# A nanobody against NADH dehydrogenase assembly factor 3

A methionine sits in a short helical stretch of our target, its flexible, greasy side chain among valine, proline and leucine neighbours. The protein is NADH dehydrogenase [ubiquinone] 1 alpha subcomplex assembly factor 3 from Pseudomonadota, and our binder is a nanobody. All the structures and outcomes here are computed predictions, and real binding may differ.

Here is the target: MDVSPFTAEGVYLIKGYGPGFIQVNQDRHDCSLIVGPGVLQTWALEPDAPLDRAALEPIVEMAPEMVLIGTGSAIRHLDPQVRQWLREVGIRVELVDTPNACRTYNFLVQEGRSFLAALVVLP

And here is the starting nanobody: QVQLVESGGGLVQAGGSLRLSCAASRRTVRIVSMAWFRQAPGKEREFVAKIIWANGNTTYGDSVKGRFTISRDKGKNTVYLQMDSLKPEDTAVYYCAAAARYSWFVGAEYFAYWGQGTQVTVSS

A model of the two together, with the target as the first chain:
Amino acid sequence: MDVSPFTAEGVYLIKGYGPGFIQVNQDRHDCSLIVGPGVLQTWALEPDAPLDRAALEPIVEMAPEMVLIGTGSAIRHLDPQVRQWLREVGIRVELVDTPNACRTYNFLVQEGRSFLAALVVLP
Amino acid sequence: QVQLVESGGGLVQAGGSLRLSCAASRRTVRIVSMAWFRQAPGKEREFVAKIIWANGNTTYGDSVKGRFTISRDKGKNTVYLQMDSLKPEDTAVYYCAAAARYSWFVGAEYFAYWGQGTQVTVSS
């Protein structure tokens, strides 16, 4: 039984990841990504760039209820002012390293959740 | 705040085509997606098509897939619905809707802003 609210079109699953890449469905991407049900786009962010307001502007523009941020090879935290900004927009944030974010992403898609993931590519 | 004004409705013969427009004005609110819904007499409002404003990604209801095309012109703050191969079953009031938040779902409750609707009548 298909538990996804999308048809096969627009279903993006993380099939793999490694140094310098994230594979979504049949395509390898050599960059950081914003991905979710019906959404796949480049996140113009270097792997070690700070996760500041400029980095998160594309997320705030979408205003999801929840964003799952894969912070790279190790978990990173957001400055309190950035967390407050996301809270003011109504965005709940979960931070994990990118490998864990990739696994959690697929699980949430299969549950039919409405969310976006912002994945820093591994160096 | 956003104000949505639909246009382009009318009477058309089965098999014909019609193009609806929806202009968004007074945009003090960031629009994330825009959609078309329709409601035939005695029926519930039905999702027709949605477009994510930033990237142009589209979603279609099963009954119109392959026949209808949603598009947008960001410079004119306008979304369009090109309706081809029209059938009498497409007769309805068509409503433009907009959402200020991303949602994967297409229920009417996920759209906060609505136009007043435009009538489309398809004669046999």
């Amino acid at each position: 039984m298909d538990v996804s609210p999308f048809t096969a079109e627009g279903v993006y699953l993380i099939k793999g990841y490694g140094p310098g890449f994230i594979q979504v469905n049949q395509d390898r991407h050599d960059c950081s990504l914003i991905v979710g049900p019906g959404v796949l786009q480049t996140w113009a962010l270097e792997p070690d760039a700070p996760l500041d307001r400029a980095a998160l502007e594309p997320i705030v523009e979408m205003a999801p209820e929840m964003v799952l941020i894969g912070t790279g090879s190790a978990i990173r935290h957001l400055d309190p002012q950035v967390r407050q900004w996301l809270r003011e927009v109504g965005i709940r944030v979960e931070l994990v390293d990118t490998p864990n974010a990739c696994r959690t992403y697929n699980f949430l898609v299969q549950e039919g959740r409405s969310f976006l993931a912002a994945l820093v590519v591994l160096p | 705040q956003v104000q949505l004004v639909e246009s382009g409705g009318g009477l058309v013969q089965a098999g014909g085509s019609l193009r609806l427009s929806c202009a968004a004005s007074r945009r003090t609110v960031r629009i994330v997606s825009m959609a078309w819904f329709r409601q035939a007499p005695g029926k519930e409002r039905e999702f027709v098509a949605k477009i994510i404003w930033a990237n142009g990604n589209t979603t279609y209801g099963d009954s119109v897939k392959g026949r209808f095309t949603i598009s947008r012109d960001k410079g004119k703050n306008t979304v369009y619905l090109q309706m081809d191969s029209l059938k009498p079953e497409d007769t309805a009031v068509y409503y433009c809707a907009a959402a200020a938040r991303y949602s994967w779902f297409v229920g009417a409750e996920y759209f906060a802003y609505w136009g007043q609707g435009t009538q489309v009548t398809v004669s046999s």

Numbering runs sequentially along each chain, with no antibody scheme, which makes our methionine M62. At the start, the binder touches it with V32 in CDR1 and Y102 in CDR3. Also in CDR3, R101 hydrogen-bonds to the target's backbone, while W104 and F105 lie against target S114. From CDR2, N57 reaches target G38. We compare each mutant with the reference, the best design so far, and every change is in the binder.

1. V32I+Y102R+F105I is predicted to bind far worse. In the reference, Y102 nestles among target V39, M62, P64, F115 and L116, but the mutant cannot be placed reliably. A charged arginine probably suits that nonpolar patch poorly, although the changes at 32 and 105 may share the blame.

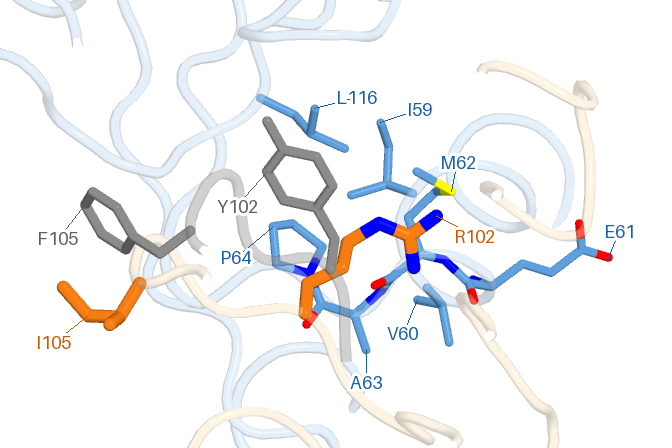
Y102R and F105I are laid onto the earlier pose near target M62, P64 and L116, with old side chains gray, new ones orange and target residues blue. Each close-up shows one of several predicted models, with close polar atoms joined by dashes; only those that persist from model to model count as bonds in the text.

2. N55Y ranks better and becomes the reference. The CDR2 asparagine only grazes target V39 and Q41, whereas tyrosine rests against target I34, Q41 and M62 and hydrogen-bonds to the backbone of P58. Binder I52 now meets the methionine too, though binder N57 loses its bond to target G38. A large ring with a polar tip seems to fill space that asparagine leaves open.

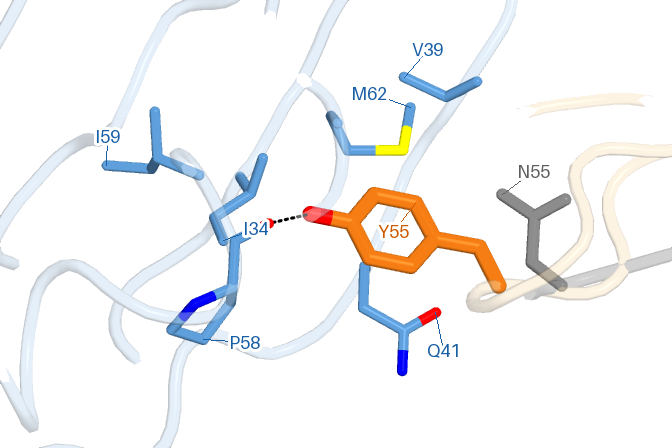
N55Y is shown with target I34, Q41, P58 and M62.

3. With V32K+N57R+Y102W we get a far poorer predicted binder. The reference has V32 and Y102 on target M62, and N57 on target V39; the mutant has no trustworthy position. Charge beside the methionine or extra bulk at 102 could be responsible, but we cannot separate the three changes.

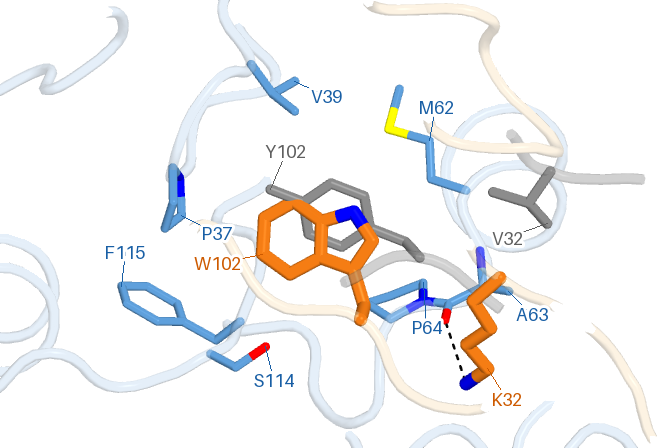
Y102W and V32K appear beside target V39, M62 and P64.

4. For R30Y, the predicted effect is strongly negative. This CDR1 arginine forms a salt bridge with target E57 and leans on target E61, and with tyrosine no dependable complex emerges. Losing a positive charge beside acidic residues may contribute, though we have no new contacts to check that against.

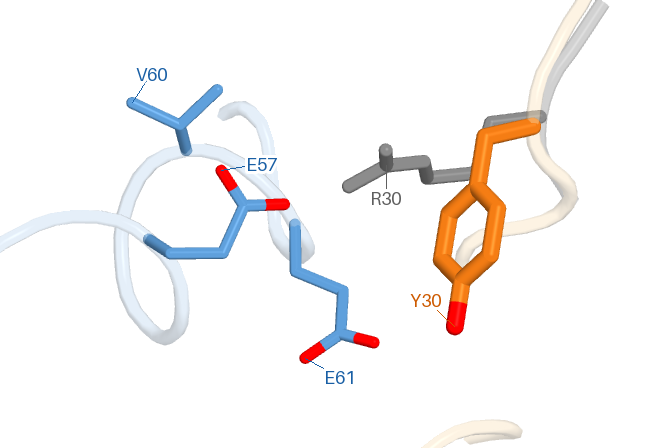
R30Y is laid onto the earlier pose near target E57, V60 and E61.

5. Y55H+W104L+F105L ranks far worse. It shrinks the ring that reaches target P58 and removes the CDR3 aromatics around target S114, leaving the binder's placement uncertain. Lost packing surface is a reasonable guess, without singling out any position.

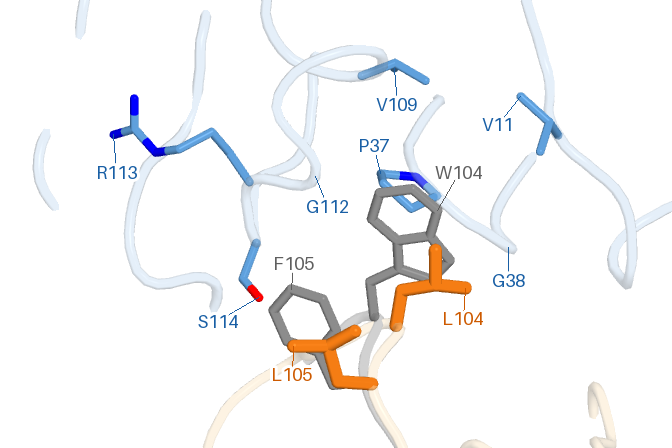
W104L and F105L are shown near target P37, G112 and S114.

6. I52L+A100P+W104Y is a better predicted binder, and we carry all three changes forward. Leucine keeps position 52 on target M62, and proline, like alanine, just brushes target A63. Y104 retains target P37 and S114 while giving up tryptophan's contacts with F6, G112 and R113. Binder R30 also loses its salt bridge, so that pairing appears dispensable here. Proline might stiffen CDR3, but the contacts do not explain the gain.

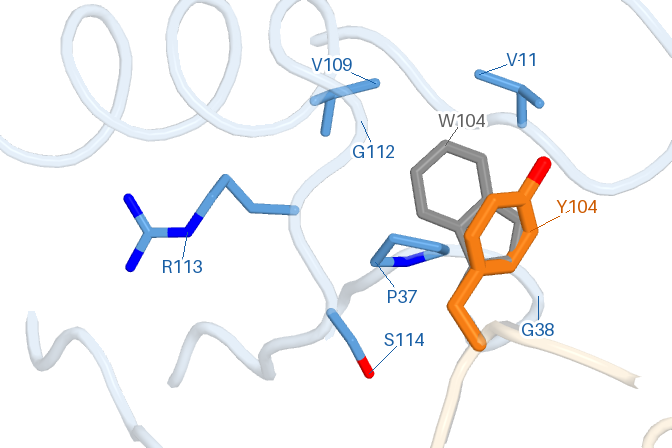
W104Y is drawn with target P37, G112, R113 and S114.

7. Y55E is expected to hurt. Tyrosine now spans target V39, Q41, M62 and the backbone of P58, while glutamate touches only Q41. Binder L52 also comes off the methionine, and binder N57 loses a hydrogen bond to target Q41. A shorter, charged side chain presumably cannot cover this largely nonpolar surface.

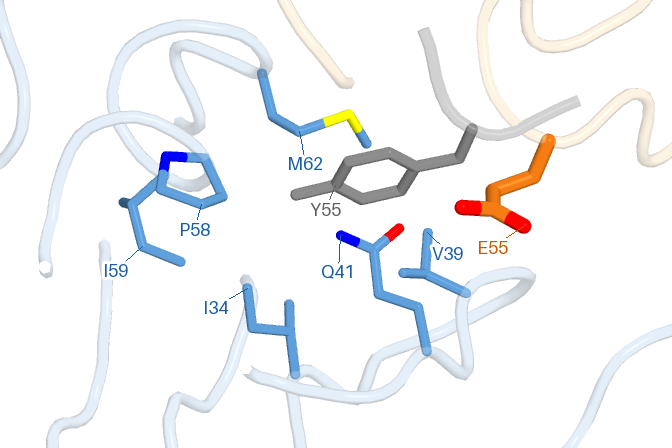
Y55E appears among target V39, Q41, P58 and M62.

8. A112P ranks about the same, so the reference keeps alanine. Neither residue at this CDR3 position makes lasting contact with the target, which may be why even proline's restricted backbone is tolerated.

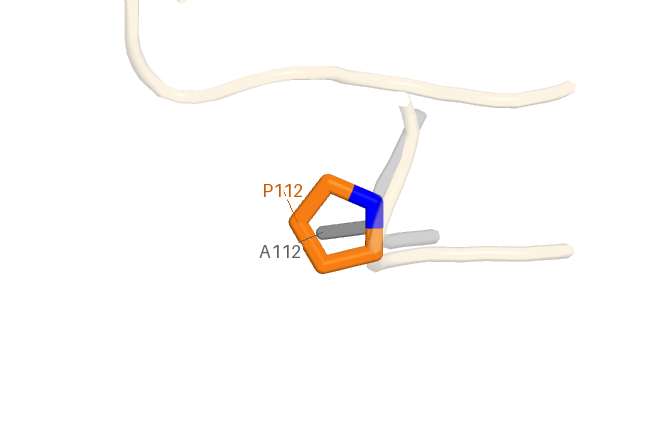
A112P is shown with no target residue close enough to draw.

9. Y55I+Y102D+Y104F is predicted to bind much worse. The reference tyrosines cover target M62, P37 and their surroundings, and without them we get no credible arrangement. Aspartate at 102 is a natural suspect, since burying a charge among nonpolar residues is costly, but it is not tested alone.

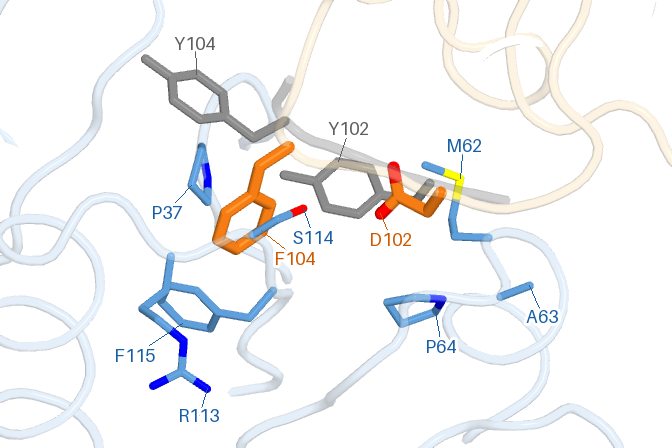
Y104F and Y102D are laid onto the earlier pose by target P37, M62 and S114.

10. The predicted effect of N57T is positive, and this mutant is our new reference. Both asparagine and threonine hydrogen-bond from CDR2 to target Q41, so the contacts offer no clear explanation. Perhaps the branched, less flexible threonine gives up less freedom in making that bond.

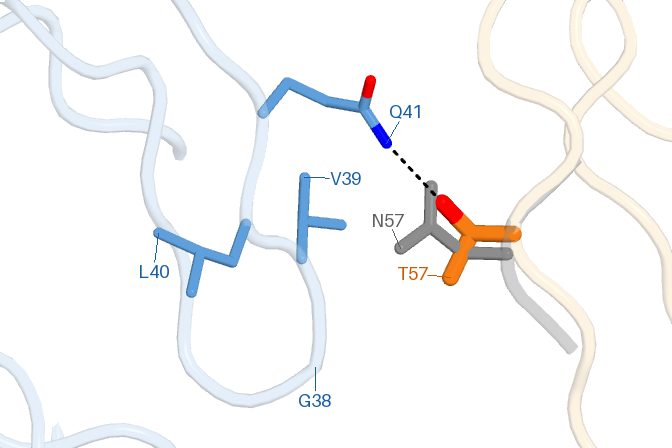
N57T is shown alongside target G38, V39, L40 and Q41.

11. T57V+T58H+T59V makes a much poorer predicted binder. Valine has threonine's shape without its hydroxyl, and position 57 loses the bond to target Q41. Position 59 slips from resting on target F6 to skimming it, while 58 has no stable contact either way. Binder L52 also leaves target M62, and binder Y55 loses its bond to target P58, suggesting that the changes together unsettle CDR2.

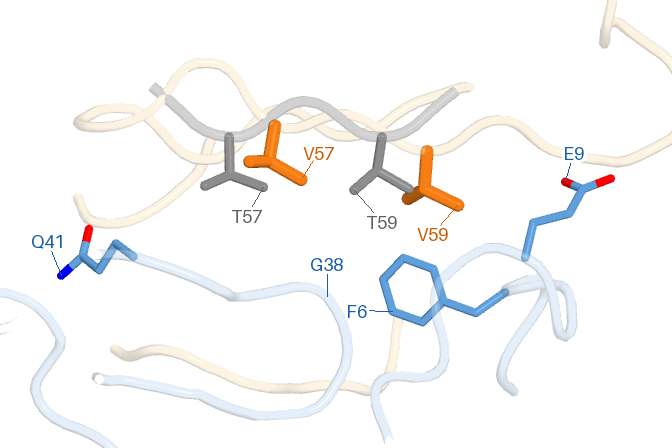
T57V and T59V appear with target F6, G38 and Q41.

12. Y55I+F105Y+V106A ranks far worse. Isoleucine keeps target V39 but loses Q41, M62 and P58. In CDR3, Y105 stays on target S114 and adds a hydrogen bond to the backbone of target G112, while 106 has no persistent contact before or after. The added bond apparently cannot make up for what the combination loses.

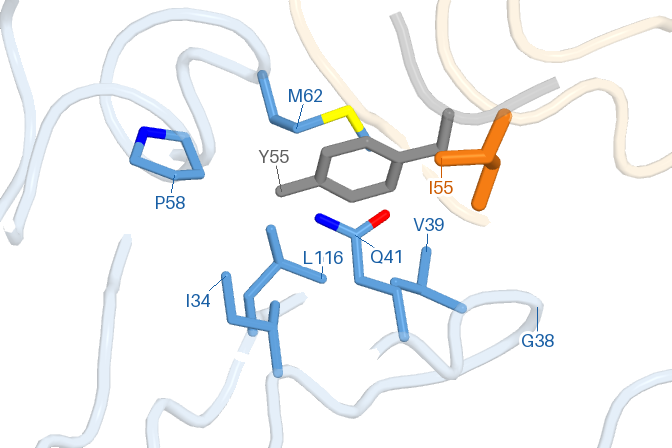
Y55I is drawn near target V39, Q41, P58 and M62.

13. On its own, Y55I is predicted to bind worse. Again isoleucine reaches only target V39. The pose shifts, with binder L52 leaving target M62 and binder T57 moving from target Q41 to G38. Being nonpolar therefore seems insufficient without tyrosine's reach. The drop is milder than in mutant 12, suggesting that F105Y, V106A or both add a cost there.

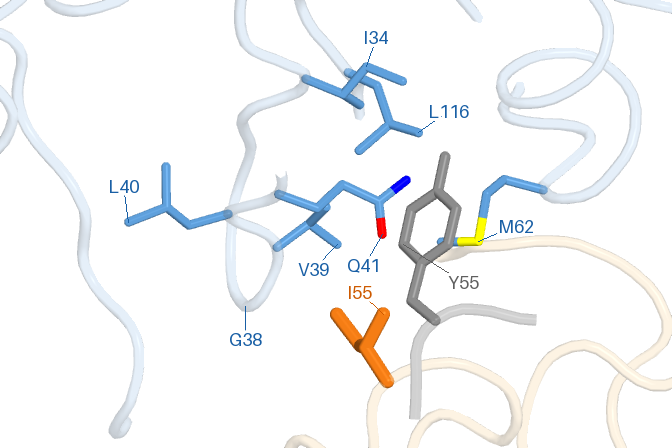
Y55I is shown with target G38, V39, Q41 and M62.

14. V32M+Y104F+V106D is expected to hurt badly. In the reference, V32 touches target M62 and Y104 now hydrogen-bonds to target S4, but the mutant finds no convincing fit. A longer side chain at 32, the missing hydroxyl at 104 and a new charge at 106 are all possible causes.

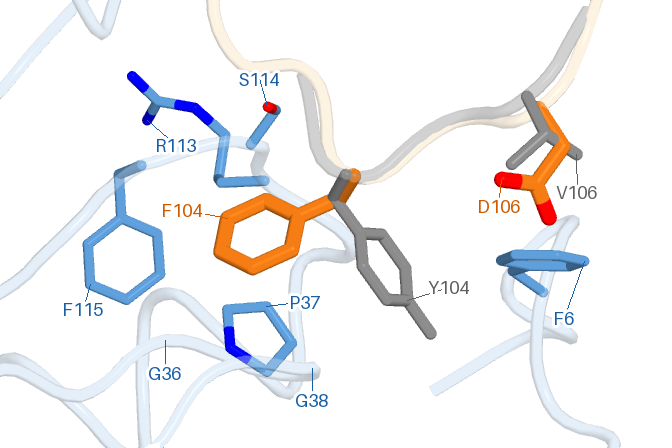
Y104F and V106D are laid onto the earlier pose near target F6, P37 and S114.

15. Y55R gives a far poorer predicted binder. Arginine touches and hydrogen-bonds to target Q41 but abandons V39, M62 and P58. Binder L52 loses the methionine, and binder T57 loses its own bond to target Q41. Arginine has plenty of length, so the trouble probably lies in its charge and its lack of a ring.

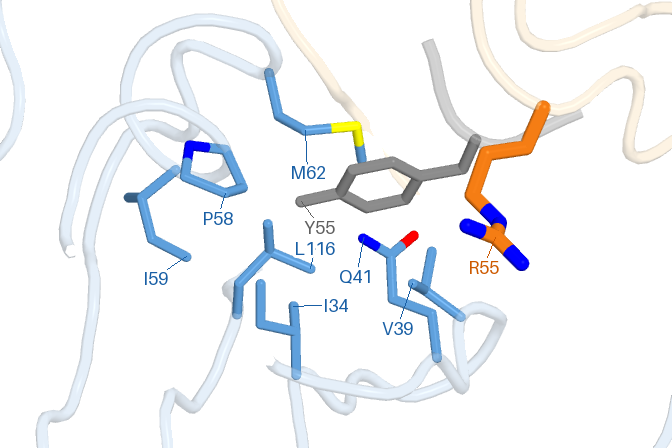
Y55R appears beside target V39, Q41, P58 and M62.

16. Y104W, which restores the starting residue, ranks worse. Either ring lies on target P37, G38 and S114, with a backbone hydrogen bond to S114. Tryptophan picks up target P5 but loses the packing and hydrogen bond at target S4. Here we isolate a preference for tyrosine in this reference, plausibly because its hydroxyl suits the serine.

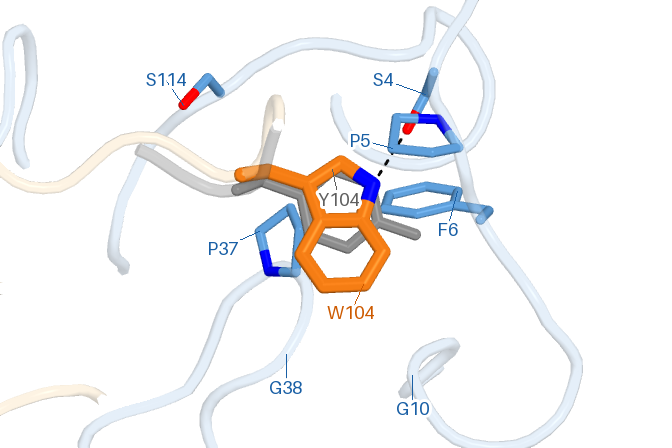
Y104W is shown with target S4, P5, P37 and S114.

17. R101I has a large negative predicted effect. The CDR3 arginine hydrogen-bonds to the backbone of target A63, P64, V89 and G90, whereas isoleucine merely rests against A63. Arginine's tip is well suited to donating bonds to clustered carbonyl oxygens, and a hydrocarbon's inability to do so likely explains the drop.

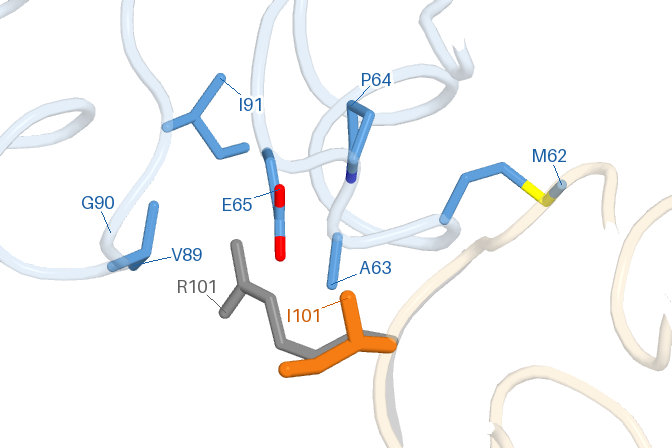
R101I is drawn among target A63, P64, V89 and G90.

18. P100I leaves predicted binding essentially unchanged, and proline stays. Both residues only graze target A63. Binder R30 regains its salt bridge with target E57 without any evident benefit, and the result argues against a special stiffening role for proline.

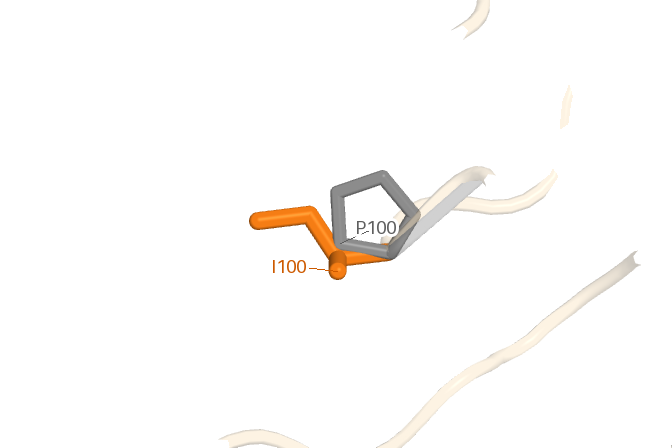
P100I is shown with no target residue near enough to include.

Our best design is therefore mutant 10, which carries I52L+N55Y+N57T+A100P+W104Y. It is predicted to bind far better than the start, and its interface is modelled with confidence.

Here is its sequence: QVQLVESGGGLVQAGGSLRLSCAASRRTVRIVSMAWFRQAPGKEREFVAKILWAYGTTTYGDSVKGRFTISRDKGKNTVYLQMDSLKPEDTAVYYCAAAPRYSYFVGAEYFAYWGQGTQVTVSS

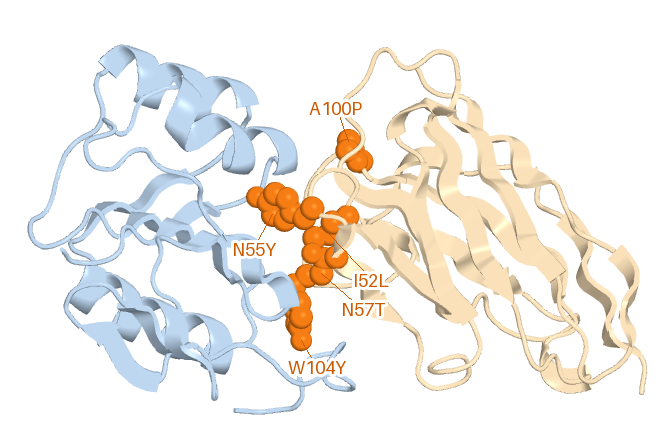
The whole final complex has the target in pale blue and the binder in pale orange, with side chains that differ from the start as orange spheres.

So what does this target want? The predictions favor nonpolar cover around target M62, supplied by binder V32, L52, Y55 and Y102, with hydrogen bonds around the edges. Single changes give the firmest guidance for the binder: tyrosine at 55 to span the methionine and the backbone of target P58, arginine at 101 to bond with the target's backbone, threonine at 57 facing target Q41, and tyrosine at 104 between target S4 and S114. The case for a small nonpolar residue at 32 and aromatics at 102 and 105 is weaker, since these change only in groups.

The predictions disfavor glutamate, arginine or isoleucine at 55, isoleucine at 101 and, for less clear reasons, tyrosine in place of R30. Binder positions 100 and 112 tolerate the changes tried. Above all, they favor keeping charge away from the methionine's patch, and keeping the packing there even when a new hydrogen bond is on offer.